Target: tRNA (guanine-N(1)-)-methyltransferase from Clostridioides difficile

Target sequence: MRFHIMTLFPEIFNSYMDESIMKRAVEKGIIEVHIYNIRDFSNNKHKKVDDYPFGGGAGMVMTPQPIYDTYKHIITTHNINNPSVIYLTPKGKVYNQSMAKQMSLKEDIILLCGHYEGIDERIIDLIVTDEISIGDYVLTGGELPALIMIDSISRLIPGVLNQEESFEEESFKDNLLEYPHYTRPRDFEGLKVPEVLLSGNHKKIDEWRREESIRITKERRFDLYKKSNEK

Starting minibinder sequence: ERRRPEPSPLAQRYLASLSPADRRDVEAQIRRQAARVDLGGRPAKWVRMKVQAPGVTTYVAVRVEIAQ

Backbone model:
Amino acid sequence: MRFHIMTLFPEIFNSYMDESIMKRAVEKGIIEVHIYNIRDFSNNKHKKVDDYPFGGGAGMVMTPQPIYDTYKHIITTHNINNPSVIYLTPKGKVYNQSMAKQMSLKEDIILLCGHYEGIDERIIDLIVTDEISIGDYVLTGGELPALIMIDSISRLIPGVLNQEESFEEESFKDNLLEYPHYTRPRDFEGLKVPEVLLSGNHKKIDEWRREESIRITKERRFDLYKKSNEK
Amino acid sequence: ERRRPEPSPLAQRYLASLSPADRRDVEAQIRRQAARVDLGGRPAKWVRMKVQAPGVTTYVAVRVEIAQ
């Protein structure tokens, strides 16, 4: 899979690409990451990418030309016929594990990171296929949401995770939250590991874990609990 | 001891997508980075390389091996 990131701040991605699972995923040749500086595609002599909004208002809006020309460069360079172009915005559909899974099946994903008050609406109309929110809050830019998407999508691609890390992916399986985890020591600050986990009885451990997932989901994410009952 | 870089299939597709001038520059960057790879006594190693072309920074996989 190839990720194509359209951003004004390409250096934000450097530390993430140097560390963790992303470094290993690239080293294995499973993913490739292309980070495009939108400013370099501006026709303006001073590489301007923003302007005052028509109709007034506070702040600035990203102009369409630098974004469009970055997009055109990506699709022509890589011969992408039906691109998935994702704009990270609080106005979008709320991101979830099911959406990450669907996107993990694609060959190319283009991530458009906005800044200022937003981007010119015409560029959304022309090139954006999906508007995605990572929650009901506003960020200074789309770069952190893009990293969330890259991380969550990449770990679903076969070969990116090892056996132990794949085990951690069970959250949201069957619309349930993950069961509680315990490790050494057996007693921490008077709080003890549940005896079932120390029993060596794998059937009872699995039953306890399922019961705990249901309990926690019911208490904390009743919306997910309802979905688990509808299937 | 010389290092021979072998870009991954994805990286080779990327190099093929570039203009001749940009390809030559990116390949030169790959060769310079390959020369610094510590193979740790192995005949070859996969490494992640950061390469630059006009308007884009790309992270690619390259297999670095000892040249014969």
């Amino acid at each position: 899979m190839r990720f194509h990131i359209m951003t004004l701040f390409p250096e934000i991605f450097n530390s993430y690409m140097d560390e963790s699972i992303m470094k290993r995923a690239v080293e294995k040749g499973i993913i490739e990451v292309h980070i495009y500086n939108i400013r370099d595609f501006s026709n303006n002599k001073h590489k301007k990418v923003d302007d005052y909004p028509f109709g007034g208002g506070a702040g600035m809006v990203m102009t369409p030309q630098p974004i469009y020309d970055t997009y055109k460069h990506i699709i022509t360079t890589h011969n992408i016929n039906n691109p998935s172009v994702i704009y990270l915005t609080p106005k979008g559909k709320v991101y979830n594990q099911s959406m990450a899974k669907q996107m993990s099946l694609k060959e190319d994903i283009i991530l458009l990171c906005g800044h200022y008050e937003g981007i010119d609406e015409r560029i959304i109309d022309l090139i954006v296929t999906d508007e995605i929110s990572i929650g009901d809050y506003v960020l200074t830019g789309g770069e952190l949401p893009a990293l969330i998407m890259i991380d969550s999508i990449s770990r679903l691609i076969p070969g990116v995770l090892n056996q132990e890390e794949s085990f951690e992916e069970e959250s949201f399986k069957d619309n349930l939250l993950e069961y509680p985890h315990y490790t050494r020591p057996r007693d921490f600050e008077g709080l003890k590991v549940p005896e079932v986990l120390l029993s060596g009885n794998h059937k009872k451990i699995d039953e306890w874990r399922r019961e705990e997932s249901i309990r926690i989901t019911k208490e904390r994410r009743f919306d997910l609990y309802k979905k688990s009952n509808e299937k | 001891e010389r290092r021979r870089p072998e870009p991954s299939p994805l990286a080779q597709r990327y190099l093929a997508s570039l203009s001749p001038a940009d390809r030559r520059d990116v390949e030169a960057q790959i060769r310079r980075q390959a020369a610094r790879v510590d193979l740790g006594g192995r005949p070859a190693k996969w490494v992640r390389m950061k390469v630059q072309a006009p308007g884009v920074t790309t992270y690619v996989a390259v297999r670095v091996e000892i040249a014969q």

All structures and binding effects here are predictions from computer-modelled interfaces, not measurements.

## Variant 1: Y14->L

The replacement Y14->L is predicted to destabilize the complex severely compared with the starting design, which serves as the template. Y14, in the binder's first helix, rests against target H34 and H78. With leucine there, the binder has no reliable placement on the target. A smaller, branched side chain probably cannot substitute for the tyrosine ring against these histidines. The template keeps Y14.

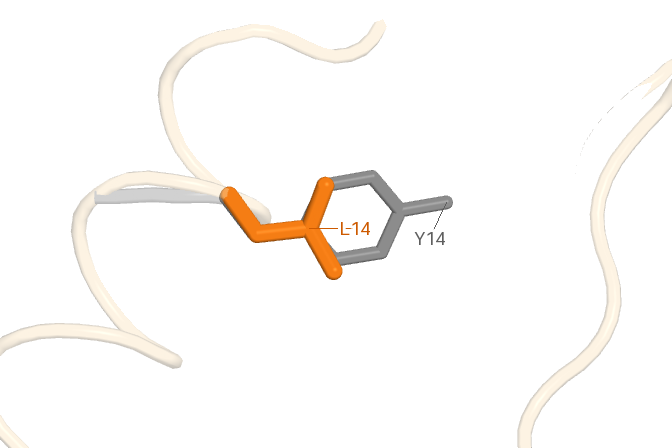
Y14->L with the old binder laid onto the new pose, the old side chain gray and the new one orange; target residues, blue in close-ups, are too distant to draw. Here and below, any dashes link polar atoms that lie close in one sampled model; some don't hold up in repeat predictions, and the text doesn't count them.

## Variant 2: K50->L + G55->Y + V56->T

Computed binding goes down sharply with K50->L + G55->Y + V56->T. In the template, K50 only grazes target N14, G55 makes a backbone hydrogen bond with target N37, and V56 in strand 3 lies against target H34 and Y36. The variant yields no trustworthy pose, so the loss cannot be traced to a particular replacement. None is kept.

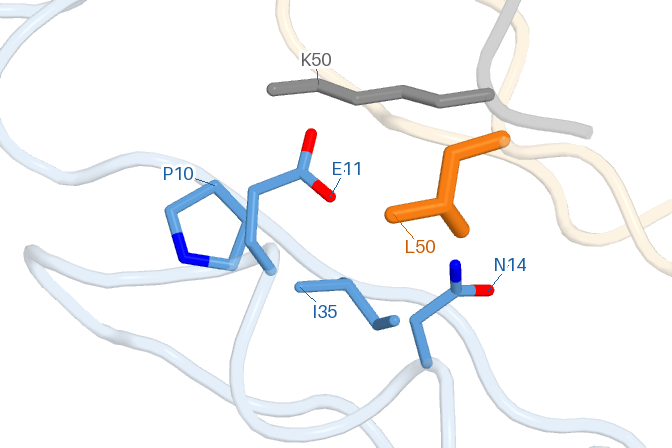
K50->L near target P10, E11, N14 and I35, with the old binder laid onto the new pose.

## Variant 3: S17->R + G41->D + T57->I

The predicted effect of S17->R + G41->D + T57->I is negative. In the binder's helix, S17 touches target T77, and the longer arginine also reaches H78. Loop position 41 has no lasting contact either way, while position 57 keeps its backbone bond to target I35. Binder K50 gains a salt bridge with target E11, but L10 loses its packing against target I31, and R48 against target D18 and E27. These losses may outweigh the gains. The template is unchanged.

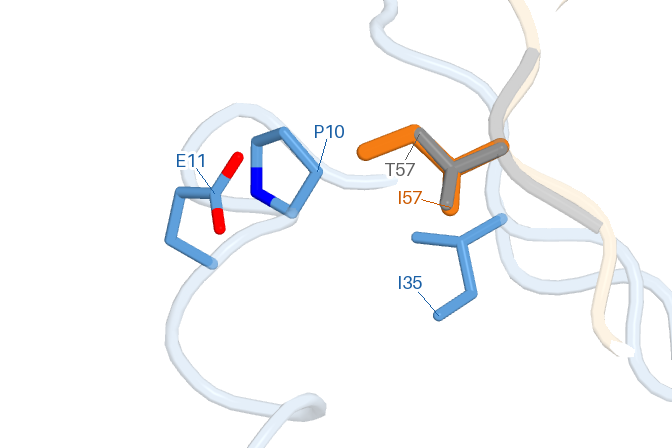
T57->I beside target P10, E11 and I35.

## Variant 4: T57->I

On its own, T57->I is predicted to be tolerated, with essentially no change in binding. This strand 3 residue pairs with target I35 through its backbone, which either side chain allows. Binder L10 again slips from target I31, and R48 from target K23 and E27, at no evident cost. The damage in variant 3 therefore probably involves its other replacements. The template retains T57.

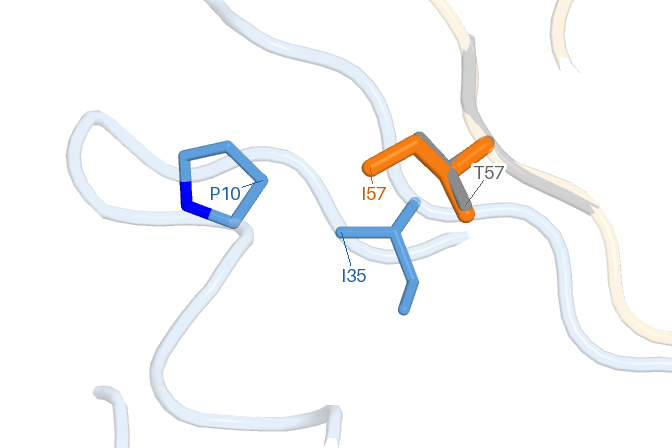
T57->I next to target P10 and I35.

## Variant 5: Y14->H + V60->N

The Y14->H + V60->N variant is expected to be a much weaker binder. It puts a smaller, more polar ring where binder Y14 meets target H34 and H78, and an amide where V60 leans on target E32. No dependable pose emerges. Losing the tyrosine could be enough, given variant 1, though asparagine also suits a strand less well than valine. Both are dropped.

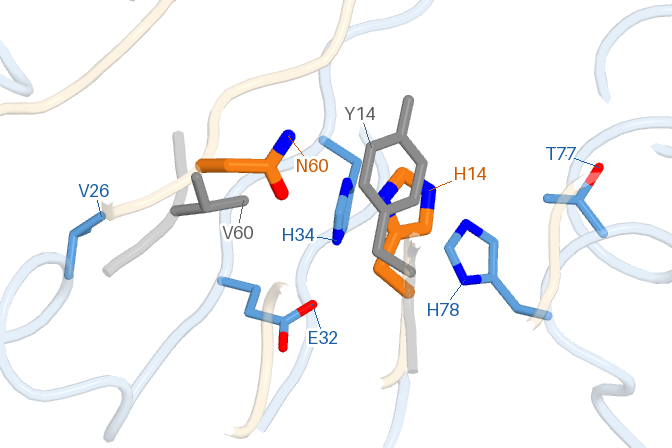
Y14->H + V60->N with target V26, E32, H34, T77 and H78.

## Variant 6: R48->S + G55->Y

R48->S + G55->Y is predicted to stabilize the complex. R48, in binder strand 2, stretches across D18, K23, V26 and E27 on a helical part of the target and forms a salt bridge with D18. Serine touches only V26, which binder Y59 now also reaches. In the binder's loop, Y55 trades the backbone bond with target N37 for contact with D40 and F41, while binder S17 leaves target T77.

The salt bridge appears dispensable, and a short side chain may let the binder settle closer, but this variant cannot separate the replacements. It becomes the template.

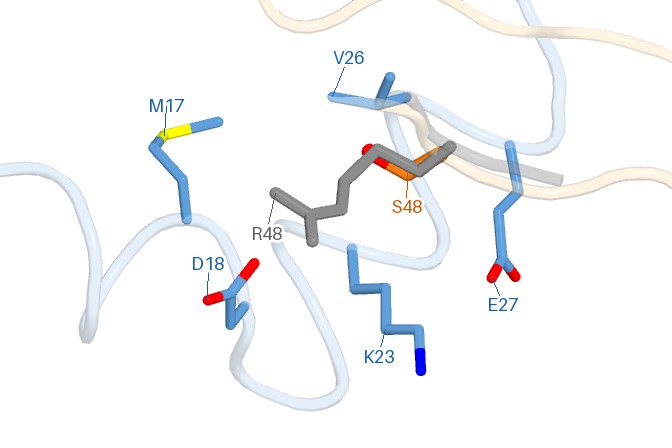
R48->S facing target M17, D18, K23, V26 and E27.

## Variant 7: L10->R + T57->H

L10->R + T57->H is predicted to be damaging. Binder L10 nestles against target R2, I31 and E32. Arginine instead lies along target M1 and I30, hydrogen-bonds to the G29 and I30 backbone, and forms a salt bridge with E107. Binder H57 keeps the pairing with target I35, touches P10 and hydrogen-bonds to N14.

Despite further gains around strand 3, target E32 loses its hydrogen bond from binder A11 and its contact with T58 and M60's predecessor in this position, V60. The new polar contacts may not repay that loss. Neither replacement is kept.

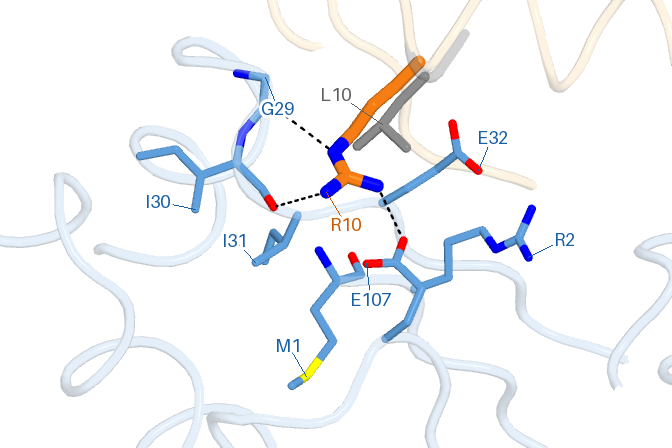
L10->R among target M1, R2, G29, I30, I31, E32 and E107.

## Variant 8: A53->G + T57->I

With A53->G + T57->I, computed binding goes down. Binder position 53 has no persistent target contact before or after, and I57 preserves the backbone bond to target I35. Packing shifts elsewhere, with gains at target T77, I35 and V33 and losses at R2, D40 and E32. Since T57->I is neutral on the earlier template, glycine loosening strand 2 is a plausible but unproven cause. The template stands.

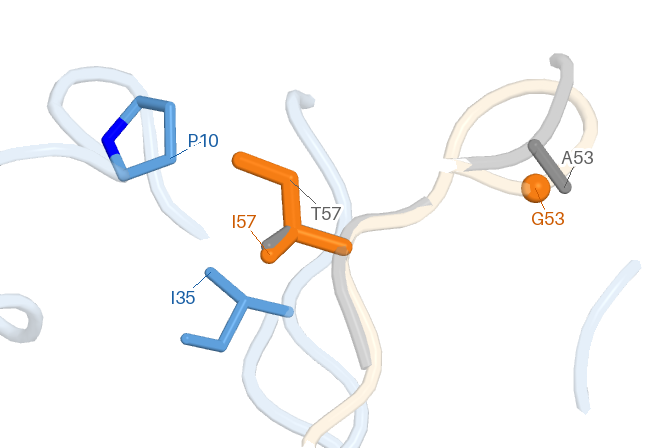
T57->I + A53->G with target P10 and I35.

## Variant 9: V60->M + A61->G + I66->V

V60->M + A61->G + I66->V is predicted to be advantageous. All lie in binder strand 3. Methionine keeps valine's contact with target E32, and position 66 stays out of the interface. Where A61 touches target E27, G61 forms a backbone hydrogen bond with target V26, and binder W46 takes over the contact with E27. Removing the methyl group may let the backbones approach, although that replacement is not tested alone. The whole set enters the template.

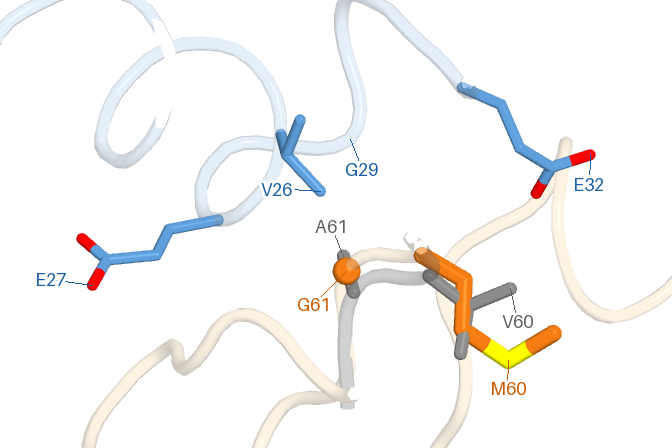
A61->G + V60->M beside target V26, E27, G29 and E32.

## Variant 10: Y55->G

The predicted effect of Y55->G is slightly positive. The binder's loop gives up the ring's contact with target D40 and F41 and recovers its backbone hydrogen bond with N37, perhaps because glycine adopts the required shape more easily. This suggests that R48->S drives the gain in variant 6, though the background now differs. G55 is carried forward.

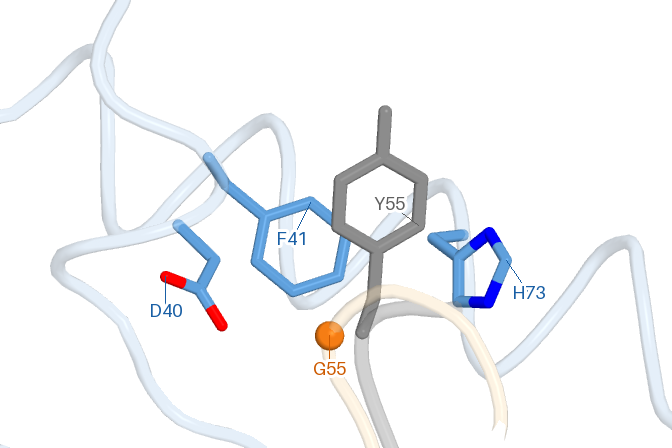
Y55->G near target D40, F41 and H73.

## Variant 11: Q52->E + G55->Y + T57->E

Q52->E + G55->Y + T57->E is predicted to destabilize the complex greatly. In the template, Q52 makes no consistent contact, while G55 and T57 pair with the backbone of target N37 and I35. The variant cannot be placed with confidence. Tyrosine at 55 alone costs little, so suspicion falls on the glutamates or the combination. Added negative charge may be unwelcome near target E11. The template stays as it is.

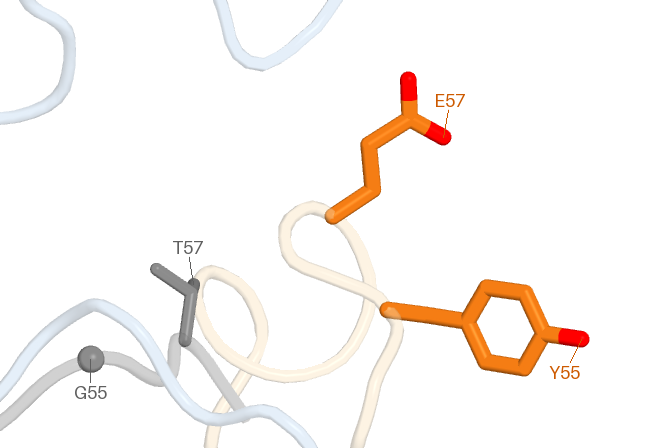
G55->Y + T57->E with the old binder laid onto the new pose and no target residue near enough to draw.

## Variant 12: G55->K

Computed binding is about level after G55->K. Like tyrosine, lysine exchanges the backbone bond to target N37 for side-chain contact with D40 and F41. Binder R13 also gains a salt bridge with target E107. The changes seem to balance, and the template keeps glycine.

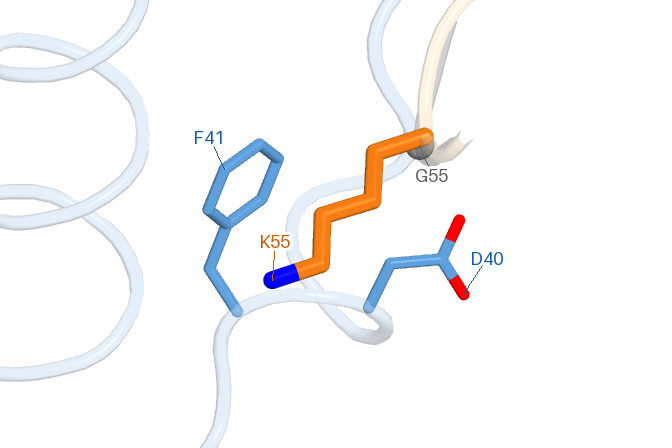
G55->K beside target D40 and F41.

## Variant 13: L10->H + S48->K

L10->H + S48->K is expected to give a weaker binder. H10 still touches target R2 and E32 and hydrogen-bonds to the M1 backbone, but loses leucine's nonpolar contact with I31. K48 reaches beyond target V26 to K23, bonds to the M17 backbone and restores the salt bridge with D18. Either could be responsible, as the result echoes both the polar residue at 10 in variant 7 and the long basic residue removed in variant 6. Neither is adopted.

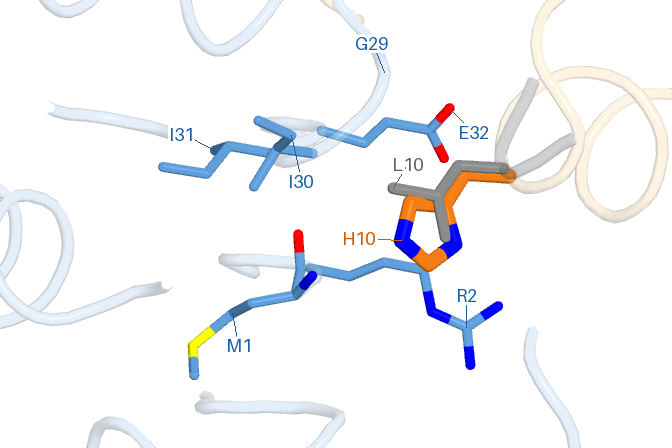
L10->H among target M1, R2, G29, I30, I31 and E32.

## Variant 14: Y14->F + P43->A + V56->S

Y14->F + P43->A + V56->S is predicted to be highly damaging. Phenylalanine removes the hydroxyl from the ring that meets target H34 and H78, and serine removes nonpolar bulk facing target H34 and Y36. P43 has no regular target contact but may stiffen its binder loop. Without a credible pose for the variant, the contacts cannot show which matters most. All are discarded.

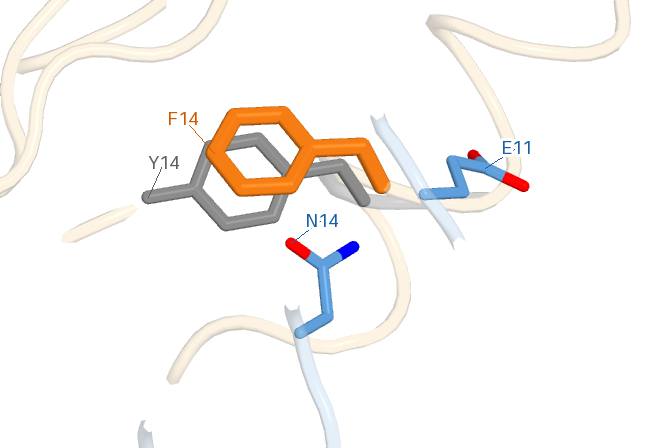
Y14->F near target E11 and N14, with the old binder laid onto the new pose.

## Final design

The best design is variant 10, which carries R48->S + V60->M + A61->G + I66->V. It is expected to be a much stronger binder than the starting design, and its interface is modelled with confidence.

Final sequence: ERRRPEPSPLAQRYLASLSPADRRDVEAQIRRQAARVDLGGRPAKWVSMKVQAPGVTTYMGVRVEVAQ

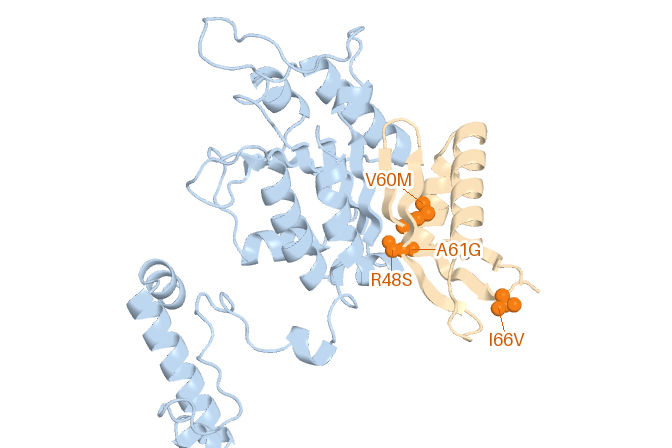
The final complex, with the target pale blue, the binder pale orange and side chains that differ from the start as orange spheres.

## What the predictions favor

The predictions favor a binder whose residues 55 to 61 run along the edge of the target's sheet. G55, T57 and Y59 pair with the backbone of target N37, I35 and V33, and G61 bonds to target V26. Binder V56 and T58 cover target H34, Y59 meets target N14, M17 and I35, and M60 lies against target E32. Position 57 accepts threonine or isoleucine, both branched strand formers. Position 55 accepts glycine or lysine, with tyrosine slightly behind.

In the binder's helix, tyrosine at 14 against target H34 and H78 is the clearest preference, since leucine there is enough to lose the predicted pose. Combined replacements also point to a nonpolar leucine at 10, a small residue at 48 and glycine at 61.

With the same caution about combined replacements, the predictions disfavor polar residues at 10 and 56, long basic residues at 48, glycine at 53, and glutamates at 52 and 57. Extra salt bridges are a poor guide here: computed binding appears to depend more on preserving backbone pairing and close side-chain fit.